Binder design against a threonyl-tRNA synthetase editing domain-containing protein

Target sequence: MKLLMFDTNEFWYKPFQKTLETAQTAVDEAAFADSLVIFVNVEEEDELQKDKSIRKAAENILWLAKKTGRTKVVLHSFAHLSESKSGIGFAEAALQGIRDRLAAKGLTVAITPFGYFLEFKIHVKGESLAKVWKSV

Starting minibinder sequence: GELERYFYFNLDDEDFEEDLKMALELVKYFLGEADYLKKNGEKARALEYVKDDNGGTLYITVNGFRMKMKLNSKLSDENVKRLIEAVEELIKKQ

Predicted starting complex, target first:
Amino acid sequence: MKLLMFDTNEFWYKPFQKTLETAQTAVDEAAFADSLVIFVNVEEEDELQKDKSIRKAAENILWLAKKTGRTKVVLHSFAHLSESKSGIGFAEAALQGIRDRLAAKGLTVAITPFGYFLEFKIHVKGESLAKVWKSV
Amino acid sequence: GELERYFYFNLDDEDFEEDLKMALELVKYFLGEADYLKKNGEKARALEYVKDDNGGTLYITVNGFRMKMKLNSKLSDENVKRLIEAVEELIKKQ
Repeated sequence: MKLLMFDTNEFWYKPFQKTLETAQTAVDEAAFADSLVIFVNVEEEDELQKDKSIRKAAENILWLAKKTGRTKVVLHSFAHLSESKSGIGFAEAALQGIRDRLAAKGLTVAITPFGYFLEFKIHVKGESLAKVWKSV
Repeated sequence: GELERYFYFNLDDEDFEEDLKMALELVKYFLGEADYLKKNGEKARALEYVKDDNGGTLYITVNGFRMKMKLNSKLSDENVKRLIEAVEELIKKQ
């Protein structure tokens, strides 16, 4: 599982177009201030070690949240997802698992909608710790 | 209408190797989505770097979709060239 972790001043997204016919129907744009935004690439090998990958991902995100003082997190699944129902279901469940672990630690966590091509703007802070790449 | 992705962050000379790696992952993500949305397989692509007083903006257009990557700090001319070459190579392979 790969994490691109950003400490942001602002993140905004808007659903542009469905990528799946089974995607949610009532999906609105959203904006987040002073939030960690985590781009999560759920990989095929994570299916064999799902609980470990989720735990390690949550640990890395919590570490950054403590270092930055951020309490708000947005999770976004990106690009390498299978179009099959099972592949999307696994990625969605993995992000929900990460959210649940972070919420148990007192963080406010949102997940961007699955099955949509999103238009977005992301303003990453200029500090070196504002962009962290991890492979777990 | 065209879909736009706007990324506003620094690439720094001191951390250039890690910053480049992260930037290329974002470009790969964009390219994968752009290819997914085009059904006929035809690709039209453009890459442009525009300097300004504080750094520059990298514009990537594929299949009518646009990614903007705004750099908030000046990179050395060498690292700007390396960034452009790496993105060009990635677009060519995708």

All structures and binding effects described here were computed, not measured.

1. The first candidate changed the binder at Leu3→Met/Tyr29→Phe. Leu3, in the N-terminal loop, had touched target Phe16 and Glu119, while Tyr29, in the first helix, had hydrogen-bonded to target His76 and rested against Phe78 and Phe120. Predicted affinity was about the same, and the starting design remained the parent sequence. Met3 met target Phe16 and Leu118. Phe29, lacking the hydroxyl, lost the hydrogen bond but lay against target Asn41, Phe78 and Ala79, which may have compensated.

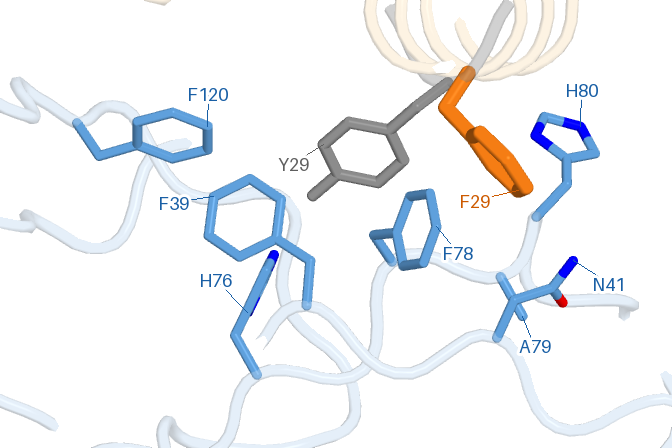
Binder Tyr29→Phe near target His76, Phe78 and Phe120, with the old side chain gray, the new one orange and target residues blue. These views use one predicted model apiece and draw its polar contacts as dashes; the text counts only contacts that most of the models share.

2. Tyr6→His/Glu33→Lys altered the binder's first strand and first helix. Tyr6 had paired through its backbone with target Phe120 and Ile122 and leaned on Lys121, and Glu33 had touched target Phe117. Computed binding went down. Both new residues kept those contacts, but binder Glu4 now sat near the like-charged target Glu119. That repulsion, or poorer cover of the target lysine by a smaller ring, may have contributed.

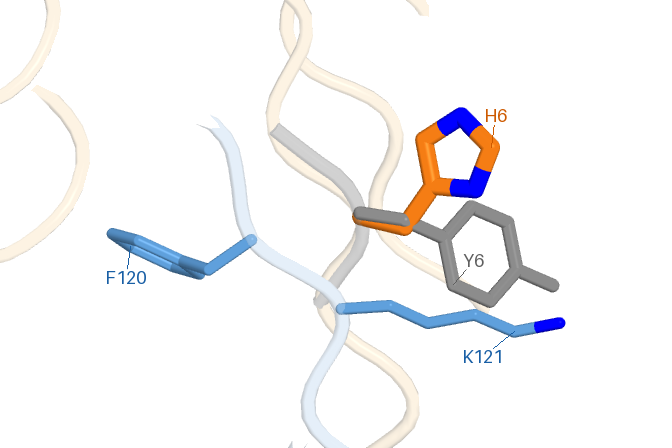
Binder Tyr6→His beside target Phe120 and Lys121.

3. Next came Leu3→Met/Tyr6→Phe/Leu26→Ala. Leu3 had touched target Phe16 and Glu119, Tyr6 had lain along target Lys121, and helical Leu26 had sat among target Leu4, Phe6 and Phe39. Predicted affinity decreased sharply. Met3 and Phe6 of the binder preserved the earlier contacts, whereas Ala26 only grazed target Leu4, and binder Asp12 lost its salt bridge to target Lys131. An underfilled hydrophobic patch at position 26 was the likeliest cause, although that change was not tested alone.

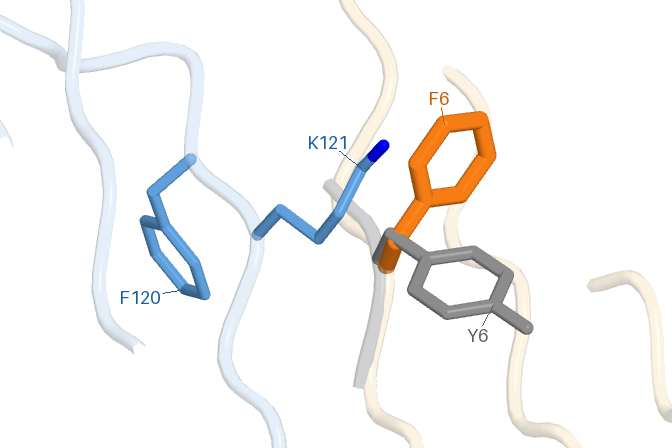
Binder Tyr6→Phe beside target Phe120 and Lys121.

4. Lys21→Arg/Gly32→Ala/Glu33→Gln fell within the binder's first helix. Lys21 had touched target Trp133, Glu33 had touched target Phe117, and Gly32 had no stable partner. The combination was predicted to be harmless but brought no gain and was not kept. Arg21 and Gln33 retained the aromatic contacts, Gln33 also reached target Leu81, and Ala32 brushed it. These contacts probably relied more on the side chains' carbon stems than on their end groups.

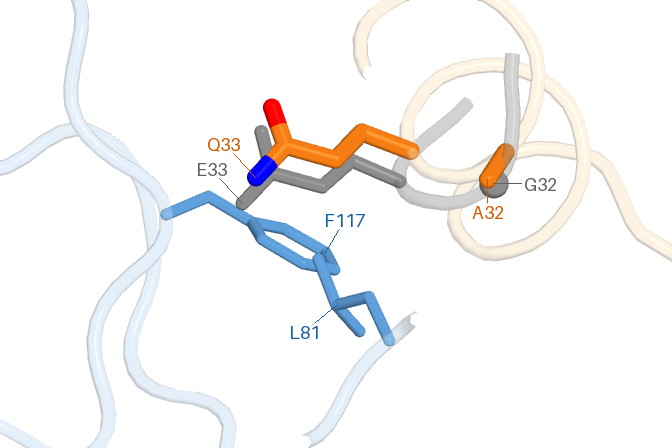
Binder Gly32→Ala/Glu33→Gln with target Leu81 and Phe117.

5. Tyr6→Asn/Glu25→Gln replaced the strand residue lying against target Lys121 and a helix residue touching target Leu4. The modelled interaction got weaker. Both contacts persisted, as did the backbone pairing at position 6, so the contacts did not explain the decline. Possibly the short asparagine offered the lysine less surface than an aromatic ring had.

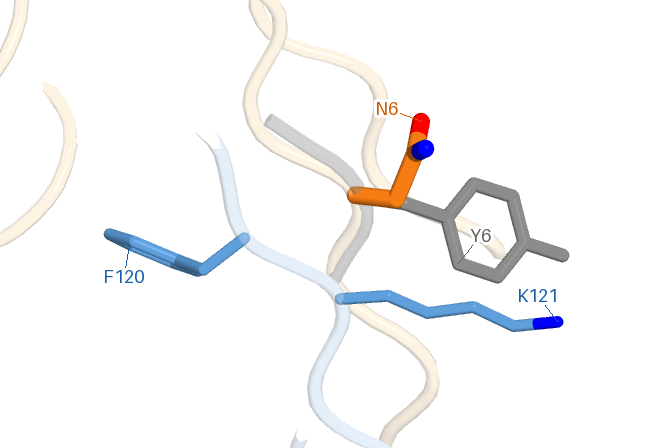
Binder Tyr6→Asn next to target Phe120 and Lys121.

6. Glu2→Arg/Glu18→Gln removed acidic groups at the binder's periphery. Loop residue Glu2 had made no lasting contact, and helical Glu18 had only skimmed target Trp133. Predicted affinity increased, and this candidate became the parent sequence. Arg2 lightly touched target Phe16 and Glu119, and Gln18 still skimmed Trp133, while binder Glu4 came close to target Glu119. Such faint contacts explained little, though a less negative binder may have suited the area around that target glutamate.

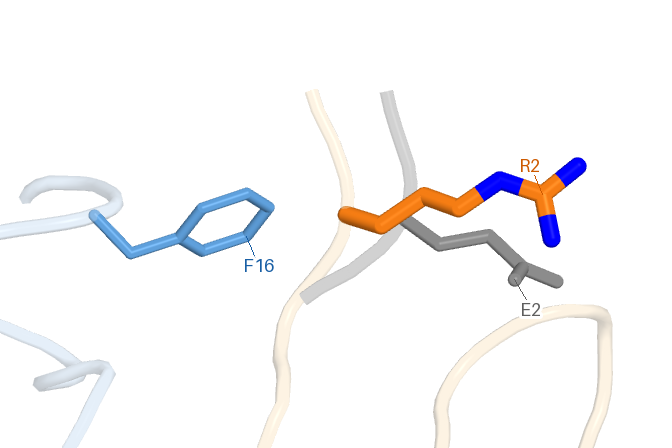
Binder Glu2→Arg near target Phe16.

7. Leu26→Arg/Tyr36→His changed the first helix, where Leu26 had contacted target Phe6 and Phe39, and Tyr36 had contacted target Leu81 and Phe117. Computed binding went down steeply. The binder could no longer be placed reliably on the target, so no new contacts could be assigned. Forcing a long, charged arginine into an aromatic patch was a plausible cause, though His36 may have added to it.

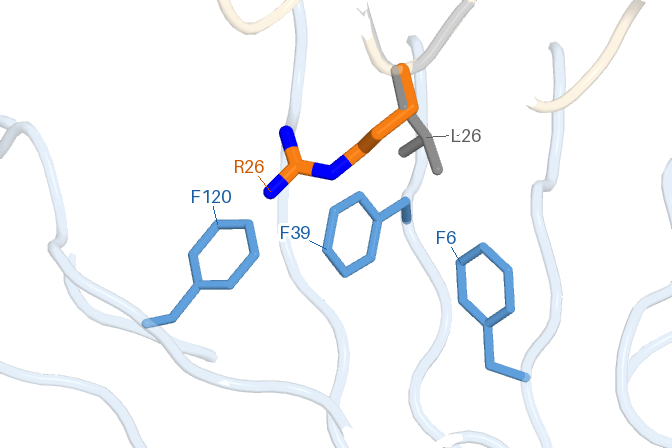
Binder Leu26→Arg, overlaid on the parent sequence's pose, with target Phe6, Phe39 and Phe120.

8. The next candidate carried Arg2→Lys/Glu4→Arg/Asp53→Glu. Arg2 had brushed target Phe16 and Glu119, and loop residue Asp53 had no regular contact. Glu4, in the first strand, had paired with the backbone of target Phe120 while holding its negative charge against Glu119. Predicted affinity was higher, and all three changes entered the parent sequence. Arg4 kept the backbone pairing and formed a salt bridge with target Glu119, while Lys2 and Glu53 behaved like their predecessors. Relief of the charge repulsion seemed the most likely reason, although it was not isolated.

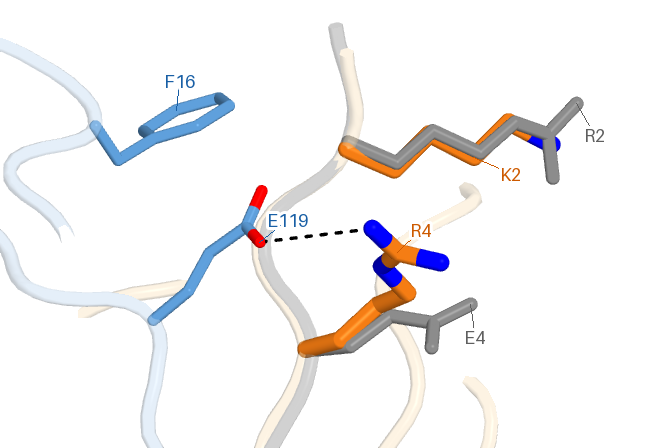
Binder Arg2→Lys/Glu4→Arg with target Phe16 and Glu119.

9. Tyr6→Trp/Tyr29→Phe exchanged aromatic residues. Tyr6 had rested on target Lys121, and Tyr29 had nestled among target Phe39, Phe78 and Phe120 while hydrogen-bonding to His76. The pair was predicted to be harmful. Trp6 preserved the strand contacts, but Phe29 retained only target Phe78, and binder Glu25 lost a hydrogen bond to target His80. Since Phe29 had been tolerated in candidate 1, the bulkier Trp6 or the combination may have been responsible.

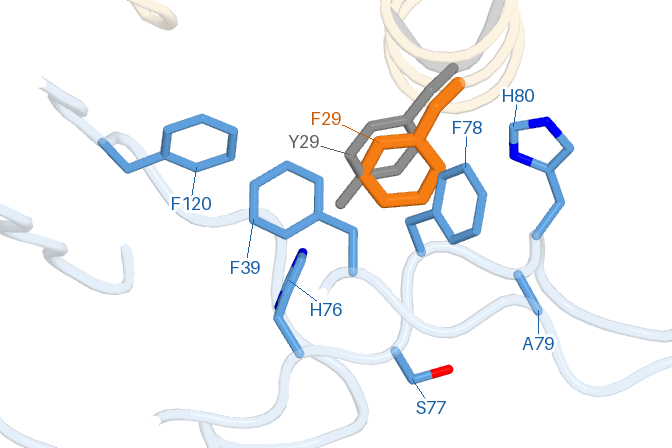
Binder Tyr29→Phe with target Phe39, His76, Phe78 and Phe120.

10. Arg5→Gln/Asn10→Thr/Gln18→Asn spanned strand, loop and helix. Arg5 had hydrogen-bonded to the backbone of target Leu118 and touched Phe120. Asn10 had bonded to the backbone of target Gly126 and, through its own backbone, to Lys131, while Gln18 had lain against target Trp133. Predicted affinity was lower. Gln5 reproduced the arginine's contacts, but Thr10 lost the Gly126 bond and Asn18 fell away from Trp133. Binder Glu25 and Lys28 also let go of target His80. The altered reach at positions 10 and 18 probably mattered more than position 5.

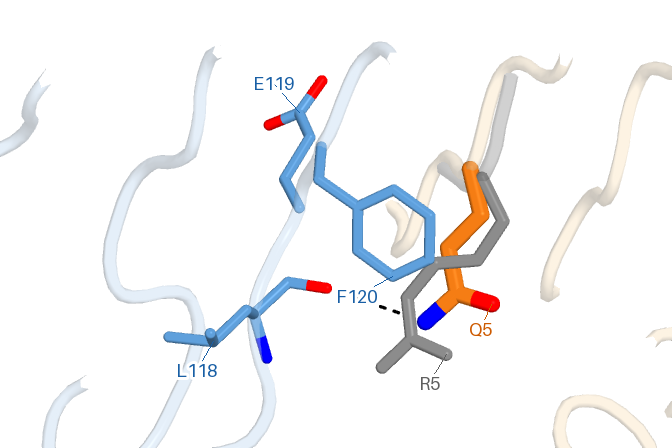
Binder Arg5→Gln beside target Leu118, Glu119 and Phe120.

11. Leu3→Val/Phe7→Ala/Tyr29→Leu made three binder side chains smaller. Leu3 had touched target Phe16 and Glu119, strand residue Phe7 had fitted against target Phe39, Phe120 and Ile122, and Tyr29 had shared that aromatic patch and bonded to target His76. The modelled interaction became weaker. Val3 only grazed target Glu119, and Ala7 hardly reached Ile122. Leu29 contacted target Leu4, Phe39 and Phe78 without the hydrogen bond. Lost hydrophobic burial was a reasonable explanation, but it could not be apportioned among the changes.

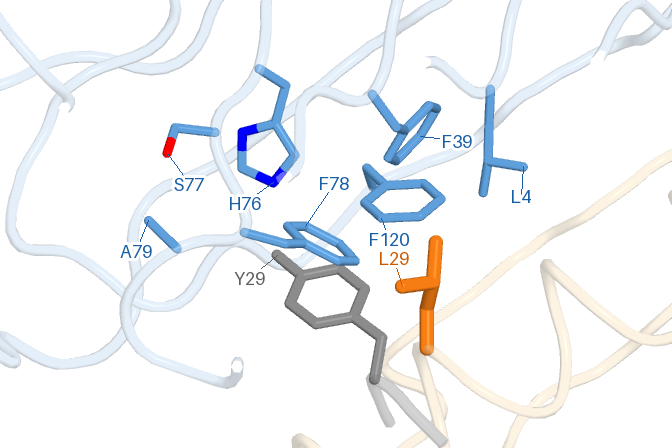
Binder Tyr29→Leu among target Leu4, Phe39, His76, Phe78 and Phe120.

12. Leu3→Ala/Arg5→Gln changed the loop residue touching target Phe16 and Glu119 and the strand residue engaging target Leu118 and Phe120. Computed binding went down. Ala3 lay against target Phe16 and Phe117, and Gln5 kept the old contacts and added Phe117. Binder Tyr36 left target Phe117 and met Thr19, and the helix lost its contacts with target His80. The smaller side chains may have let the binder settle in a less favorable position.

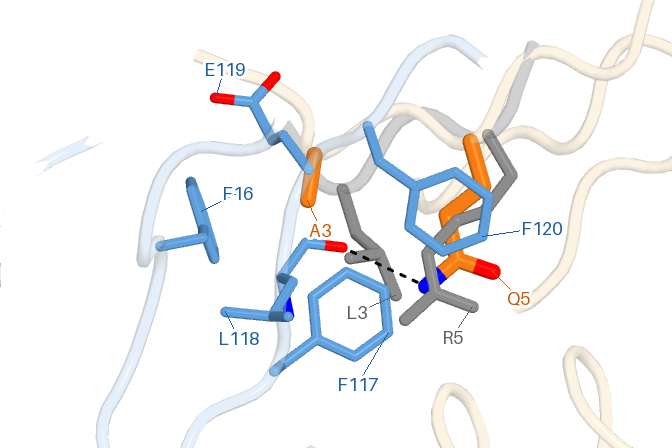
Binder Leu3→Ala/Arg5→Gln with target Phe16 and Phe117 through Phe120.

13. Leu11→Met/Asp12→His/Met22→Leu involved the binder residues around target Lys131. In the loop, Leu11 had brushed that lysine and Asp12 had formed a salt bridge with it. Helical Met22 had stretched across target Leu4, Phe6, Lys131, Val132 and Trp133. Predicted affinity decreased. Met11 had no persistent contact, His12 traded the salt bridge for a hydrogen bond to the backbone of target Gly126, and Leu22 reached only target Phe6 and Lys131. Branched leucine probably followed this surface less well than flexible methionine, and the lost charge pair may have added to the cost.

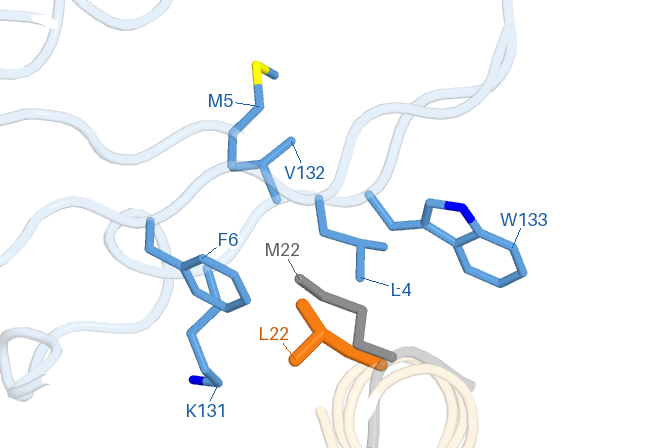
Binder Met22→Leu with target Leu4, Phe6, Lys131, Val132 and Trp133.

14. Arg5→Gln/Tyr29→Glu/Val62→Ile followed. Arg5 had engaged target Leu118 and Phe120, Tyr29 had contacted target Phe39, His76, Phe78 and Phe120, and Val62, in the third strand, had no steady partner. Predicted affinity was essentially unchanged, and the parent sequence was retained. Gln5 preserved the contacts, and Ile62 gained none. Glu29 touched target Phe78 and hydrogen-bonded to the backbone of Ala79, which perhaps offset the loss of the ring.

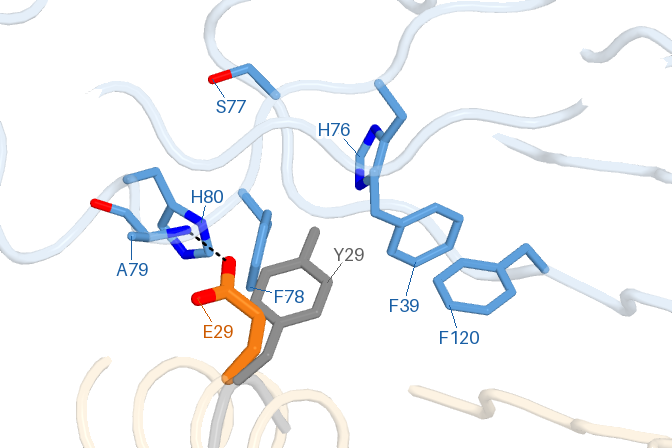
Binder Tyr29→Glu near target His76, Phe78 and Ala79.

15. Lys21→Arg/Tyr29→Glu combined helix changes at the residue resting on target Trp133 and the one bridging target His76 and the nearby phenylalanines. The modelled interaction got weaker. Arg21 stayed on Trp133, but Glu29 touched only target Phe78, without the Ala79 bond, and binder Asn10 lost its bond to target Gly126. Each change had been tolerated in other company, suggesting that glutamate at position 29 depended on finding a polar partner.

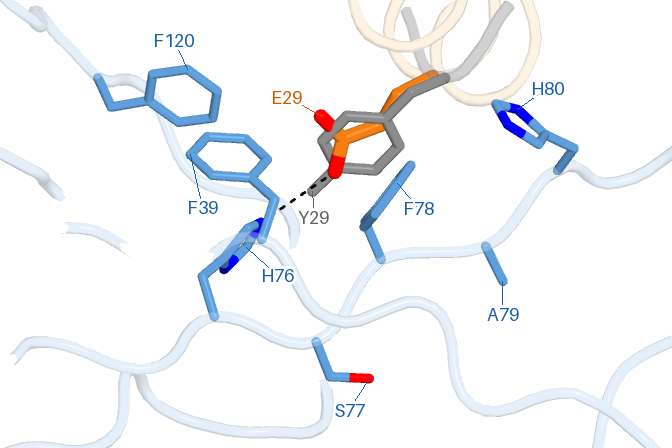
Binder Tyr29→Glu with target Phe39, Phe78, Ala79 and Phe120.

16. Arg4→Ala/Phe7→Tyr altered the first strand. Arg4 had formed the salt bridge with target Glu119, and Phe7 had contacted target Phe39, Phe120 and Ile122. Computed binding stayed about level, and the changes were not carried forward. Ala4 kept the backbone pairing and touched Glu119, while Tyr7 held Phe120 and Ile122 but not Phe39. Unless Tyr7 compensated, avoiding a negative charge at position 4 appeared to matter more than making the salt bridge.

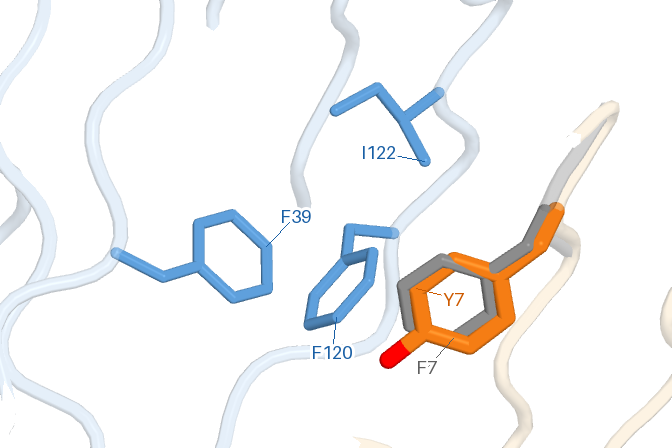
Binder Phe7→Tyr with target Phe39, Phe120 and Ile122.

17. In Phe9→Val/Gln18→Asn/Glu33→Gln, the loop residue Phe9 had contacted target Val124 and Lys131. On the helix, Gln18 had touched target Trp133, and Glu33 target Leu81 and Phe117. The set was predicted to be harmful. Val9 kept only Val124, Gln33 kept only Phe117, and Asn18 disengaged. Binder Met22 also lost target Val132 and Trp133, so looser packing around target residues 131 to 133 was a likely cause.

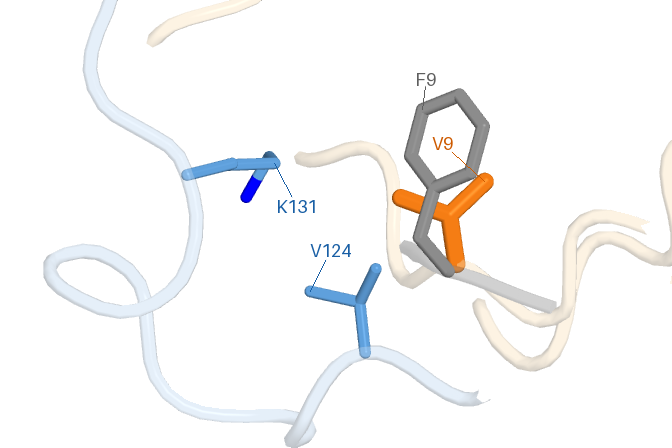
Binder Phe9→Val beside target Val124 and Lys131.

18. Leu3→Ala/Asn10→Thr changed the loops flanking the first strand. Leu3 had touched target Phe16 and Glu119, and Asn10 had hydrogen-bonded to target Gly126 and Lys131. Predicted affinity was lower. Ala3 made only glancing contact with Glu119, and Thr10 kept its backbone bond to Lys131 but lost Gly126. Both ends of the paired strand were probably less well anchored.

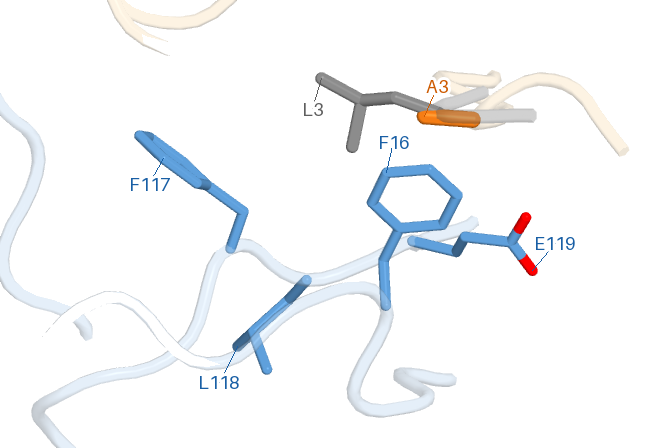
Binder Leu3→Ala near target Phe16, Phe117, Leu118 and Glu119.

The best design was candidate 8, which differed from the start by Glu2→Lys/Glu4→Arg/Glu18→Gln/Asp53→Glu. Its predicted affinity was far higher than that of the starting design, and its interface was modelled with confidence.

Final sequence: GKLRRYFYFNLDDEDFEQDLKMALELVKYFLGEADYLKKNGEKARALEYVKDENGGTLYITVNGFRMKMKLNSKLSDENVKRLIEAVEELIKKQ

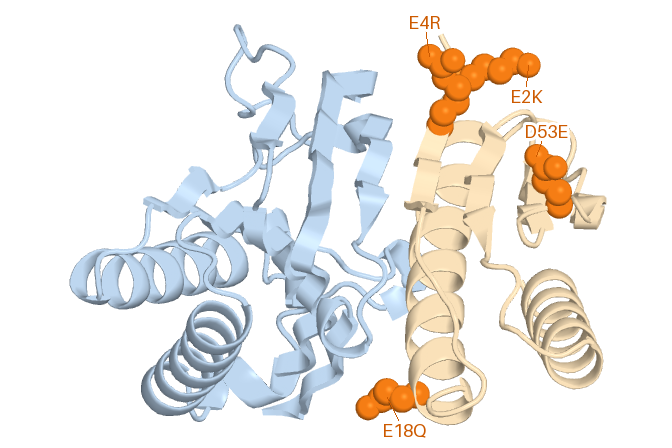
The final complex, with the target pale blue, the binder pale orange and the side chains that differ from the start as orange spheres.

Overall, the predictions favored a binder strand, residues 4 to 8, paired with the target backbone at Phe120, Ile122 and Val124, alongside a helix covering the target's hydrophobic face. That face appeared to suit an aromatic residue at binder position 7, a flexible methionine at 22 and a leucine at 26. The predictions also favored keeping binder Tyr6 against target Lys121, a leucine-sized side chain at position 3 against target Phe16, and binder Phe9, Asn10 and Asp12 around target Val124, Gly126 and Lys131. Tyrosine was the most dependable choice at position 29, while positions 5, 21 and 33 accepted other long polar residues in some combinations.

Near target Glu119, the predictions favored a basic residue at binder position 2 and a basic or neutral one at 4, and beside target Trp133 they favored glutamine at 18. They argued against acidic residues facing Glu119, against shrinking the hydrophobic anchors and, most strongly, against candidates with a tiny or charged residue at position 26. Because every candidate combined several changes, these preferences for single positions remained inferences.